Mutating a minibinder against a bacterial hydrogenase maturation protease

The target is a hydrogenase maturation protease from bacteria.

Target sequence: MAMGDTLILGLGNPLRGDDGLGPAVVEWLRRQGLPPGTVVIDGGTGGLDLVLTMMGYRRVLIVDAAELGRAPGAWACFRPDLARVETMEAAFSMHQAGLAEALALGAALRVLPEEVVIFGVQPAQTGWAPGLSAEVQAVVPVVGQEILRTLASSPQVGGRDRYETGSEYGEDSDHR

Starting binder sequence: MRRRRYSFDEYREMFFEFIEKLIEKNPSLSNLIHKLEESEDVLDRLVERFQELMEEEEERRRRR

Predicted starting complex, target first:
């Protein structure tokens, strides 16, 4: 029995600068009208309990800071290959090391959602100070809108290429 | 109602052997065992899921 169709997970520590972007996107999304069957959760800094959190959903959309090698506020949307998650560690350059472990374990136990989509945002700084940089703050609604767009459309099958842009609309194109 | 083939402690041992093999394939997961041991509640729930997986695989092989 599913709790809902789609889980949206925002990850990160809001006391560490731009590592708070996941919680910020969660808060932004909670102010929107979401489709039935959509659950939005602040997942904290992650951990193996995320495996339990993700079970039972068809789809999970994850928001986290990621080292993309790009300017602060750049973002990318990608779908990891779940059949190879446990062997493709380099495909995850996320700030939450626990996320990669949770995805690898969940895939090995065959309990992950059928679809996993990751929205990674390049931070400017993650030192111990609450508050997002101006660059990252500006992309919170951009990433949130892309998540809403993803909820409204069918996921692209085999669309794992474009780690930096997902479906070509994510990187620095701002088509709001 | 189905009876277990192994005790829960035996499934836990099998689960950790499974985890060790996962780490062998992906050494960046080397801290996984320590993290599992830090939260008994999470560990027990994951062992239960592992047990279910193992029982489903065995039933599939035997032809129910």
């Amino acid at each position: 029995m599913a709790m809902g169709d789609t889980l949206i997970l925002g990850l990160g520590n809001p006391l560490r600068g731009d590592d708070g972007l996941g919680p910020a996107v969660v808060e932004w999304l909670r102010r929107q009208g979401l489709p039935p069957g959509t659950v939005v959760i602040d997942g904290g800094t992650g951990g193996l309990d995320l495996v339990l959190t993700m079970m039972g959903y068809r789809r999970v959309l994850i928001v986290d800071a990621a080292e993309l090698g790009r300017a602060p506020g750049a973002w990318a949307c990608f779908r990891p290959d779940l059949a190879r998650v446990e062997t493709m560690e380099a495909a995850f350059s996320m700030h939450q090391a626990g996320l990669a472990e949770a995805l690898a374990l969940g895939a090995a136990l065959r309990v992950l959602p059928e679809e996993v989509v990751i929205f990674g945002v390049q931070p400017a700084q993650t030192g111990w100070a609450p508050g997002l940089s101006a660059e990252v703050q500006a992309v919170v609604p951009v990433v949130g809108q892309e998540i809403l767009r993803t909820l409204a459309s069918s996921p692209q099958v085999g669309g794992r290429d474009r780690y930096e842009t997902g479906s070509e609309y994510g990187e620095d194109s701002d088509h709001r | 109602m189905r009876r277990r083939r192994y005790s829960f402690d035996e499934y836990r041992e099998m689960f950790f052997e499974f985890i060790e093999k996962l780490i062998e394939k992906n050494p960046s997961l080397s801290n996984l065992i320590h993290k599992l041991e830090e939260s008994e509640d999470v560990l027990d729930r994951l062992v239960e899921r592992f047990q279910e997986l193992m029982e489903e695989e065995e039933e599939r092989r035997r032809r129910r």

All structures and outcomes here are computed predictions, and none has been tested by experiment.

1. Q: Is predicted binding up, down or flat after mutating the binder's valine 42 to alanine and phenylalanine 50 to leucine? A: Far down, so the starting design remains the running best. Both positions lie in the binder's third helix, where Val42 rests against the target's Leu48, Asp49 and Leu52, and Phe50 against its Leu109. The variant cannot be placed on the target with confidence. Shrinking two hydrophobic side chains may remove too much packing, though their effects can't be separated.

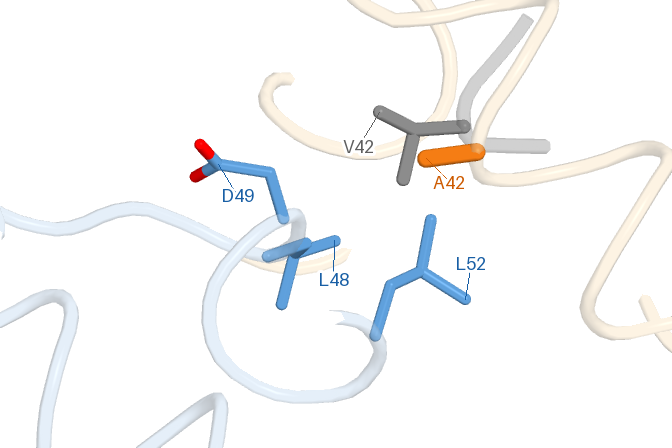
Valine 42 to alanine, overlaid on the earlier design's pose, with the old side chain gray, the new one orange and the target's Leu48, Asp49 and Leu52 blue. These views use one predicted model apiece and draw its polar contacts as dashes; the description keeps to bonds found in a majority of the models.

2. Q: With serine 7 to threonine, leucine 29 to phenylalanine, glutamate 37 to lysine and leucine 53 to tyrosine, is the binder predicted to hold more tightly or more loosely than the running best? A: More tightly, and all four mutations carry forward. In the loop after the first helix, Phe29 keeps leucine's contacts with the target's Glu101 and Ala104 and adds Ala100. Tyr53, in the third helix, touches target Leu109 but gives up Arg110. Positions 7 and 37 make no lasting contact before or after. The ring's wider reach at 29 might help, but no single mutation can claim the gain.

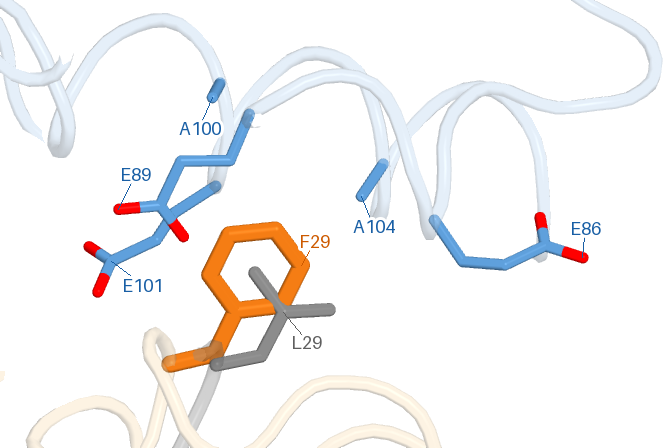
Leucine 29 to phenylalanine, with the target's Ala100, Glu101 and Ala104.

3. Q: Does predicted binding drop with leucine 32 to methionine? A: No, it climbs, and Met32 joins the running best. This second-helix position meets the target's Leu48 and Glu101 with either side chain, while the binder's Ile19 gains a contact with target Leu105. Methionine is unbranched and flexible, so it may let the surrounding hydrophobic side chains settle more snugly.

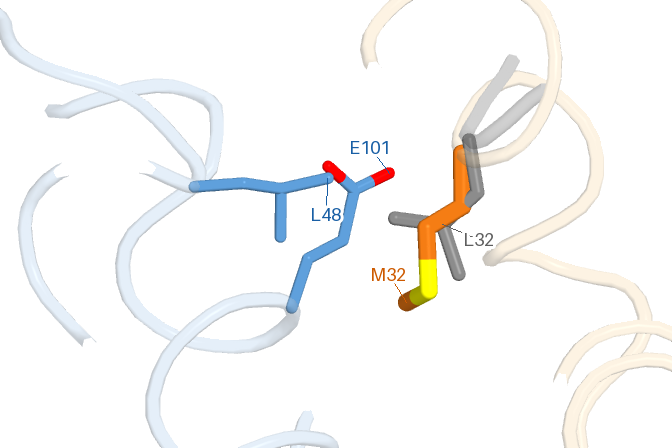
Leucine 32 to methionine, with the target's Leu48 and Glu101.

4. Q: How does lysine 25 to leucine alter the modelled interaction with the target? A: It leaves it essentially unaltered, and the running best stays. Lys25, in the first helix, lies against the target's Glu86, which leucine only grazes. Losing a positive charge beside an acidic residue might seem costly, but this contact apparently contributes little.

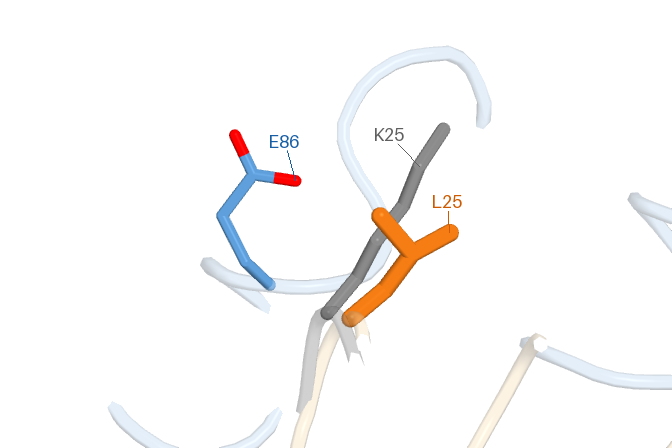
Lysine 25 to leucine, with the target's Glu86.

5. Q: Up, down or flat: where does predicted binding go after phenylalanine 15 to leucine? A: Down, so Phe15 stays. From the first helix, its ring reaches the target's Leu105, whereas leucine makes no consistent contact with the target. Being hydrophobic seems insufficient here without the ring's size and shape.

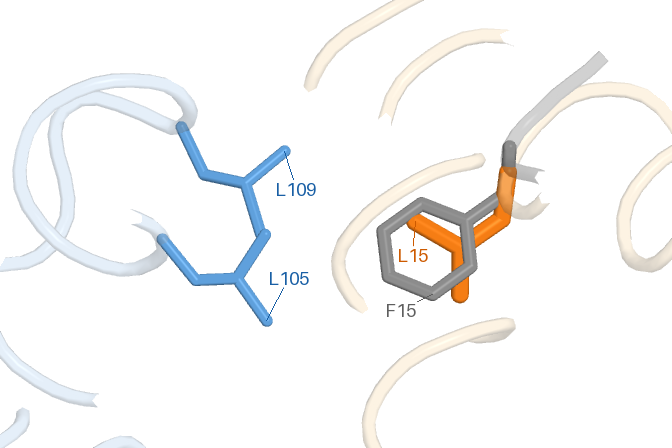
Phenylalanine 15 to leucine, with the target's Leu105 and Leu109.

6. Q: Do phenylalanine 29 to histidine and valine 42 to alanine give a tighter or looser predicted hold? A: Much looser, and neither is kept. His29 still meets the target's Ala100, Glu101 and Ala104, but offers those alanines a more polar ring. Val42 sits against target Asp49, while Ala42 only skims Asp49 and Leu52. The binder's Asn26 also loses its contact with target Glu86, including a backbone hydrogen bond. Ala42 has now appeared in two steep declines, each time with another mutation.

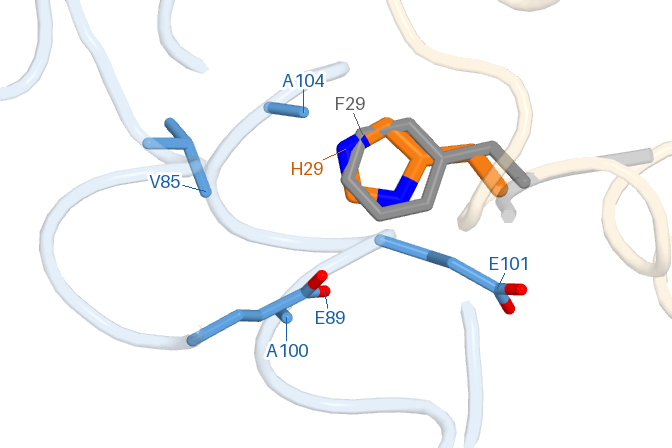
Phenylalanine 29 to histidine, with the target's Ala100, Glu101 and Ala104.

7. Q: Does phenylalanine 18 to leucine make predicted binding fall? A: Yes, sharply, so Phe18 stays. This first-helix ring spans the target's Ala108 and Leu109, and leucine reaches only Ala108. The binder's Lys25 gains a salt bridge to target Glu86, while its Asn26 lets go of that residue. With only one mutation made, the likeliest explanation is the lost cover over this hydrophobic patch.

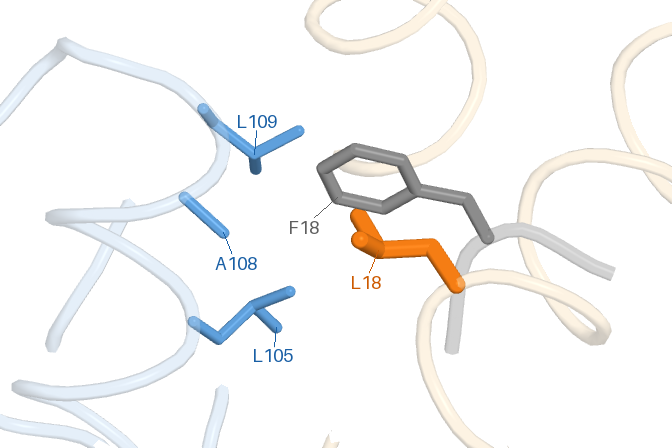
Phenylalanine 18 to leucine, with the target's Leu105, Ala108 and Leu109.

8. Q: What do phenylalanine 18 to methionine and lysine 35 to glutamate do to the predicted interaction? A: They diminish it, and both are discarded. Met18 holds the target's Leu109 but misses Ala108. In the second helix, Lys35 forms a salt bridge with target Glu101. Glu35 instead contacts the target's Gly47 and Leu48 and hydrogen bonds to the Leu48 backbone, but brings a negative charge near its Asp49 and Glu101. The binder's Asn26 again releases target Glu86. Charge repulsion, the missing ring or both could be responsible.

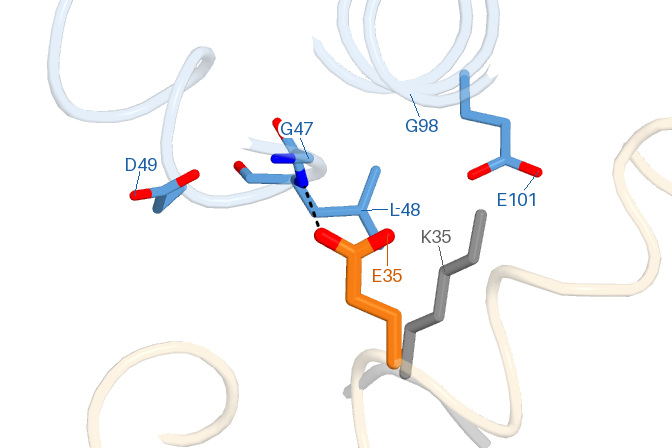
Lysine 35 to glutamate, with the target's Gly47, Leu48, Asp49 and Glu101.

9. Q: Is modelled binding up, down or flat with valine 42 to threonine and arginine 49 to valine? A: Up, and both third-helix mutations enter the running best. Thr42 preserves valine's branched shape and its contact with the target's Asp49, a reasonable neighbour for a hydroxyl group. The binder's Arg49 touches only target Met55, whereas Val49 nestles against Met55, Leu109 and Val111. A compact nonpolar side chain plausibly suits that greasy cluster better than a long charged one, although the gain belongs to the pair.

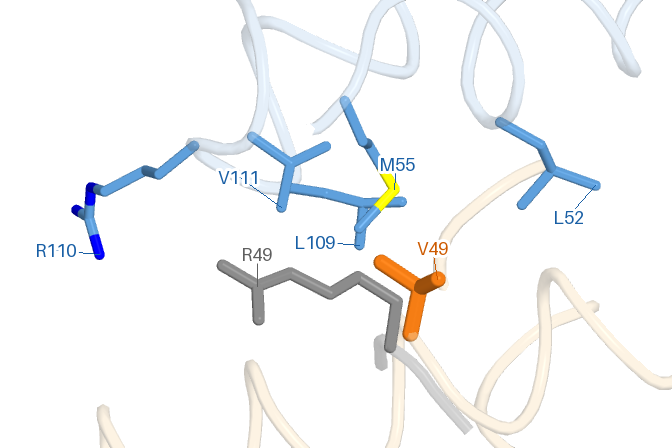
Arginine 49 to valine, with the target's Met55, Leu109 and Val111.

10. Q: Is the binder expected to hold more tightly or more loosely with methionine 14 to histidine, methionine 32 to isoleucine, tyrosine 53 to leucine and glutamate 57 to leucine? A: Far more loosely, so the running best stands. Ile32 keeps the target's Glu101 but loses Leu48. In the third helix, Leu57 cannot make glutamate's salt bridge to target Arg110, while Leu53 matches tyrosine's current contacts with target Leu109 and Arg110. Position 14 stays off the interface. The binder's Phe15 and Ile19 both lose target Leu105, which suggests a wider disturbance of the packing.

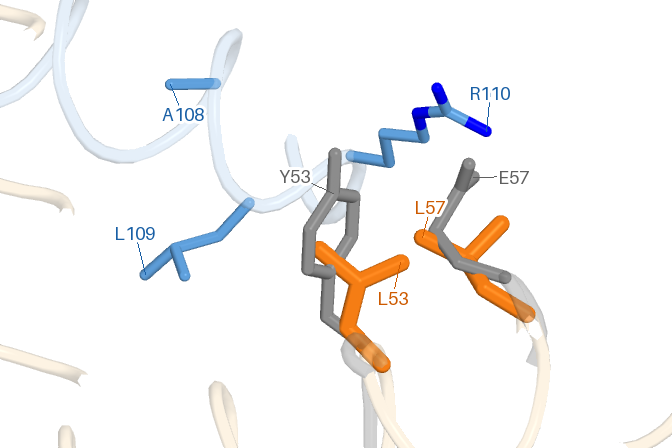
Tyrosine 53 to leucine and glutamate 57 to leucine, with the target's Ala108, Leu109 and Arg110.

11. Q: Does computed binding drop after asparagine 31 to histidine and leucine 46 to valine? A: Yes, steeply, and neither carries forward. Leu46, in the third helix, contacts the target's Val51, Leu52 and Leu105, and the shorter valine retains only Leu52. His31, in the second helix, brushes target Glu101 where asparagine had no regular partner. A gap left at 46 is the more obvious suspect, though that mutation is not tested alone.

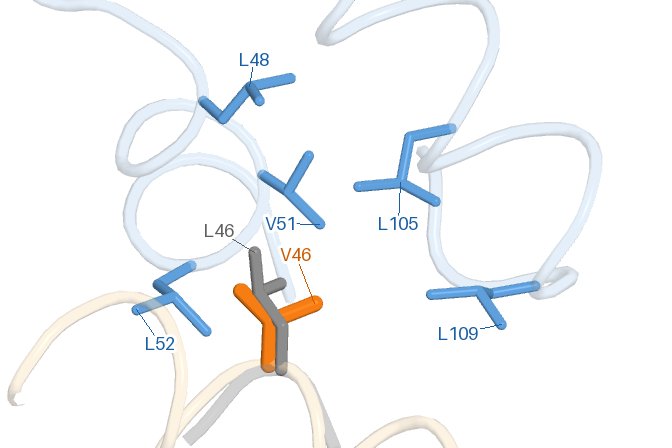
Leucine 46 to valine, with the target's Val51, Leu52 and Leu105.

12. Q: How does phenylalanine 15 to threonine change the predicted interaction? A: It weakens it, and Phe15 is retained. Like leucine before it, threonine fails to reach the target's Leu105. The binder's Ile19 loses that contact too, although its Met32 picks it up. A nonpolar and a polar replacement have both fallen short, which points to the ring's reach as what matters.

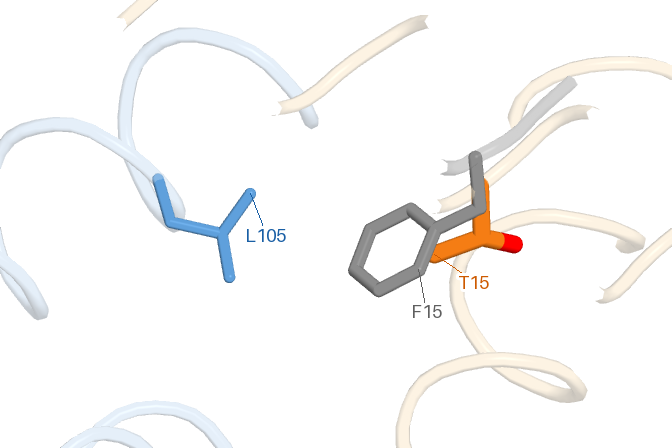
Phenylalanine 15 to threonine, with the target's Leu105.

13. Q: Does phenylalanine 50 to tyrosine send predicted binding up or down, or leave it flat? A: Flat, so the running best keeps Phe50. Either ring lies against the target's Leu109. The aromatic surface is preserved, and the added hydroxyl appears to be tolerated without finding a useful partner.

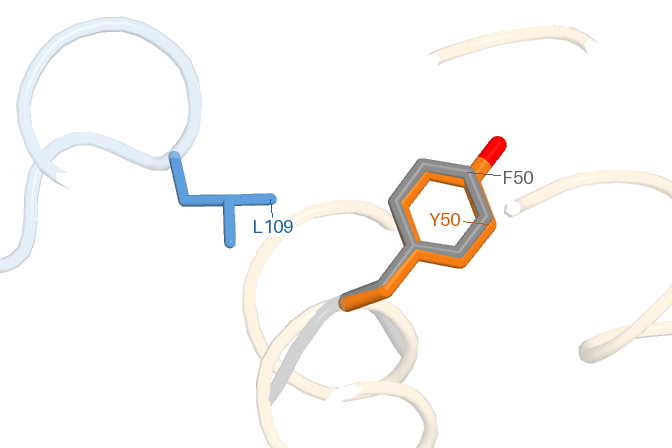
Phenylalanine 50 to tyrosine, with the target's Leu109.

14. Q: With phenylalanine 29 to leucine and glutamate 57 to aspartate, is the predicted hold tighter or looser? A: Neither; it is about the same, and the running best is unchanged. Leu29 keeps the target's Glu101 and Ala104 but drops Ala100, and the shorter Asp57 loses the salt bridge to target Arg110. The binder's Asn26 leaves target Glu86, while its Met32 gains target Leu105. None of the lost contacts seems essential, so the Asn26 hydrogen bond is unlikely to explain the earlier declines by itself.

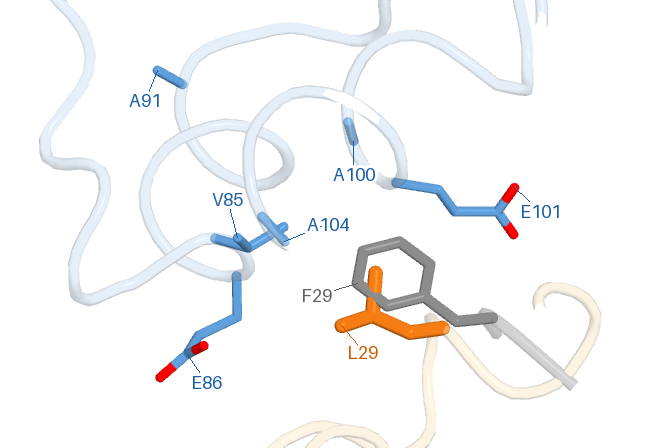
Phenylalanine 29 to leucine, with the target's Ala100, Glu101 and Ala104.

15. Q: Do lysine 25 to glutamate and arginine 45 to lysine lower predicted binding? A: No, it holds steady, and neither is adopted. Lys25 now only grazes the target's Glu86, and Glu25 makes no lasting contact. In the third helix, Lys45 lies against target Leu52 as arginine does, probably using the nonpolar stem that both side chains share.

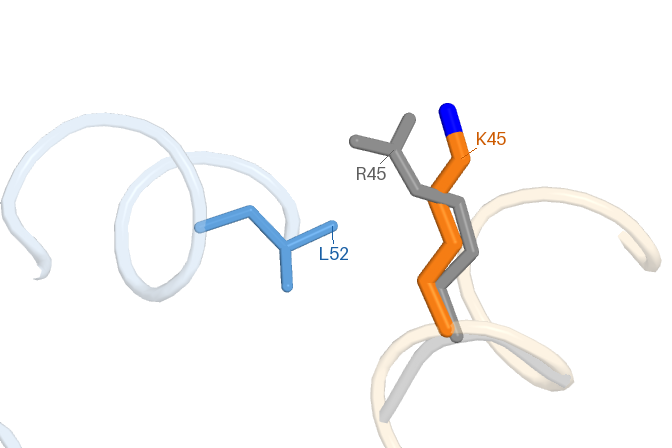
Arginine 45 to lysine, with the target's Leu52.

16. Q: How does the modelled interaction respond to leucine 22 to isoleucine, phenylalanine 29 to valine, arginine 45 to glutamate and tyrosine 53 to arginine? A: It is diminished, and all four are dropped. Ile22, in the first helix, keeps the target's Leu105 and Ala108, and Glu45 keeps its Leu52. Val29, however, loses the target's Ala100 and Ala104, leaving only Glu101. Arg53 trades packing against the target's Leu109 and Arg110 for Val111, and puts a positive charge near Arg110. The binder's Lys35 also loses its salt bridge. Reduced packing and unfavorable charge may each contribute.

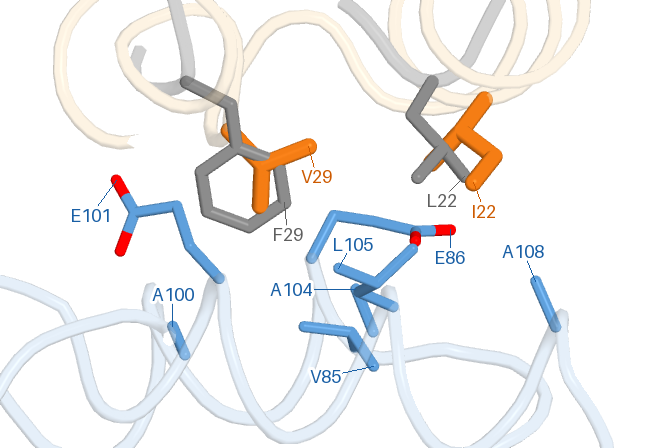
Phenylalanine 29 to valine and leucine 22 to isoleucine, with the target's Ala100, Glu101, Ala104, Leu105 and Ala108.

17. Q: Is expected binding up, down or flat after phenylalanine 15 to methionine and arginine 45 to phenylalanine? A: Far down, so the running best stays. Met15, like the other replacements there, loses the target's Leu105. Phe45 still touches target Leu52, but the binder shifts on the target and its Tyr53 loses target Arg110. The fall exceeds those from mutating position 15 alone, so the rigid ring at 45 may add to the cost.

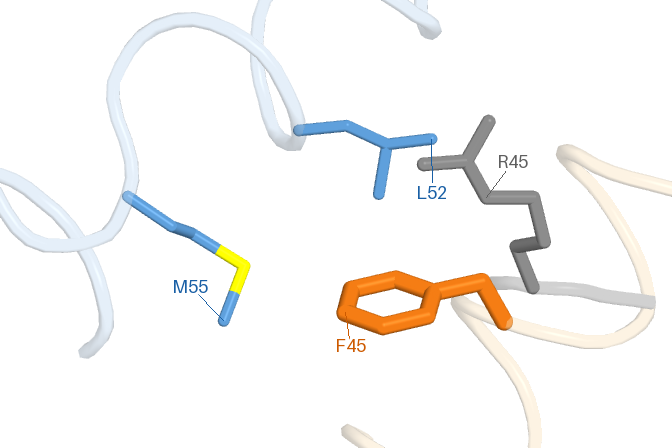
Arginine 45 to phenylalanine, with the target's Leu52 and Met55.

18. Q: Do phenylalanine 29 to histidine, methionine 32 to leucine, leucine 36 to isoleucine and tyrosine 53 to glutamate tighten or loosen the predicted hold? A: They loosen it greatly, and none is kept. His29 and Leu32 retain their positions' partners, and second-helix Ile36 still meets the target's Leu48. Glu53 only skims the target's Leu109 and Arg110, despite a charge that could attract the latter. Undoing Met32 coincides with the binder's Ile19 losing target Leu105. Polar side chains at 29 and 53 may suit their nonpolar neighbours poorly, but the contacts don't fully explain so large a fall.

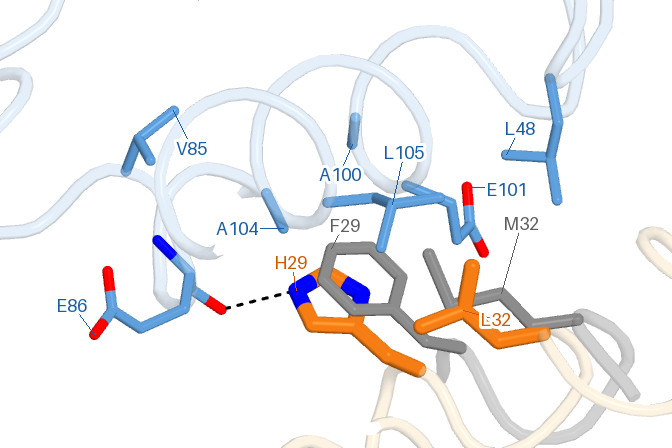
Phenylalanine 29 to histidine and methionine 32 to leucine, with the target's Leu48, Ala100, Glu101 and Ala104.

19. Q: Does predicted binding drop with phenylalanine 29 to leucine, arginine 45 to lysine, tyrosine 53 to leucine and arginine 60 to glutamate? A: No, it stays about level, and the running best remains. Leu29 again gives up the target's Ala100, while Lys45 keeps its Leu52 and Leu53 keeps its Leu109 and Arg110. In the third helix, Glu60 removes a positive charge near target Arg110 but forms no stable contact. Leucine seems adequate at both 29 and 53, which cautions against crediting variant 2's gain to its rings.

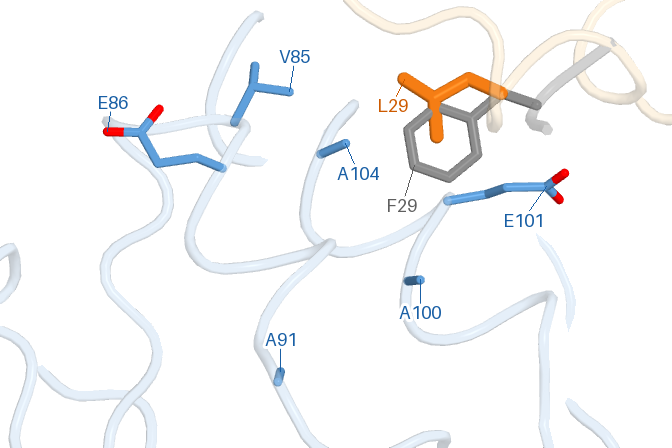
Phenylalanine 29 to leucine, with the target's Ala100, Glu101 and Ala104.

The best design overall is variant 9, which carries Thr7, Phe29, Met32, Lys37, Thr42, Val49 and Tyr53. It is predicted to bind far better than the starting design, with a confidently modelled interface.

Final binder sequence: MRRRRYTFDEYREMFFEFIEKLIEKNPSFSNMIHKLKESEDTLDRLVEVFQEYMEEEEERRRRR

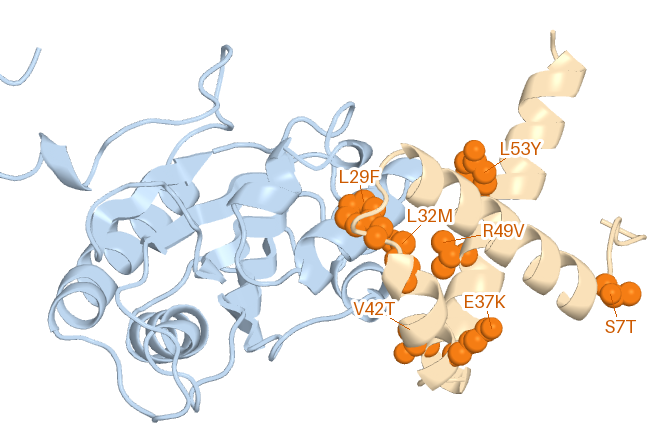
The final complex, with the target pale blue, the binder pale orange and the side chains that differ from the start as orange spheres.

The predictions favor a binder that covers the target's hydrophobic helical surface, around Leu48, Val51, Leu52, Leu105, Ala108 and Leu109. The clearest preferences, each from single mutations, are phenylalanine at binder positions 15 and 18 and methionine over leucine at 32. Phenylalanine or tyrosine serves at 50.

Combined mutations suggest that the binder also wants leucine's reach at 46, a compact nonpolar valine at 49, threonine or valine at 42, and a sizeable hydrophobic side chain at 29 and 53. Lysine at 35 complements the target's Glu101, and arginine or lysine suits 45. Positions 25 and 60 look forgiving, and the salt bridge from 57 appears dispensable.

The predictions argue most firmly against replacing the binder's rings at 15 and 18 with smaller side chains. More tentatively, since these came with other mutations, they disfavor histidine or valine at 29, glutamate at 35, alanine at 42, phenylalanine at 45, valine at 46 and either charge at 53.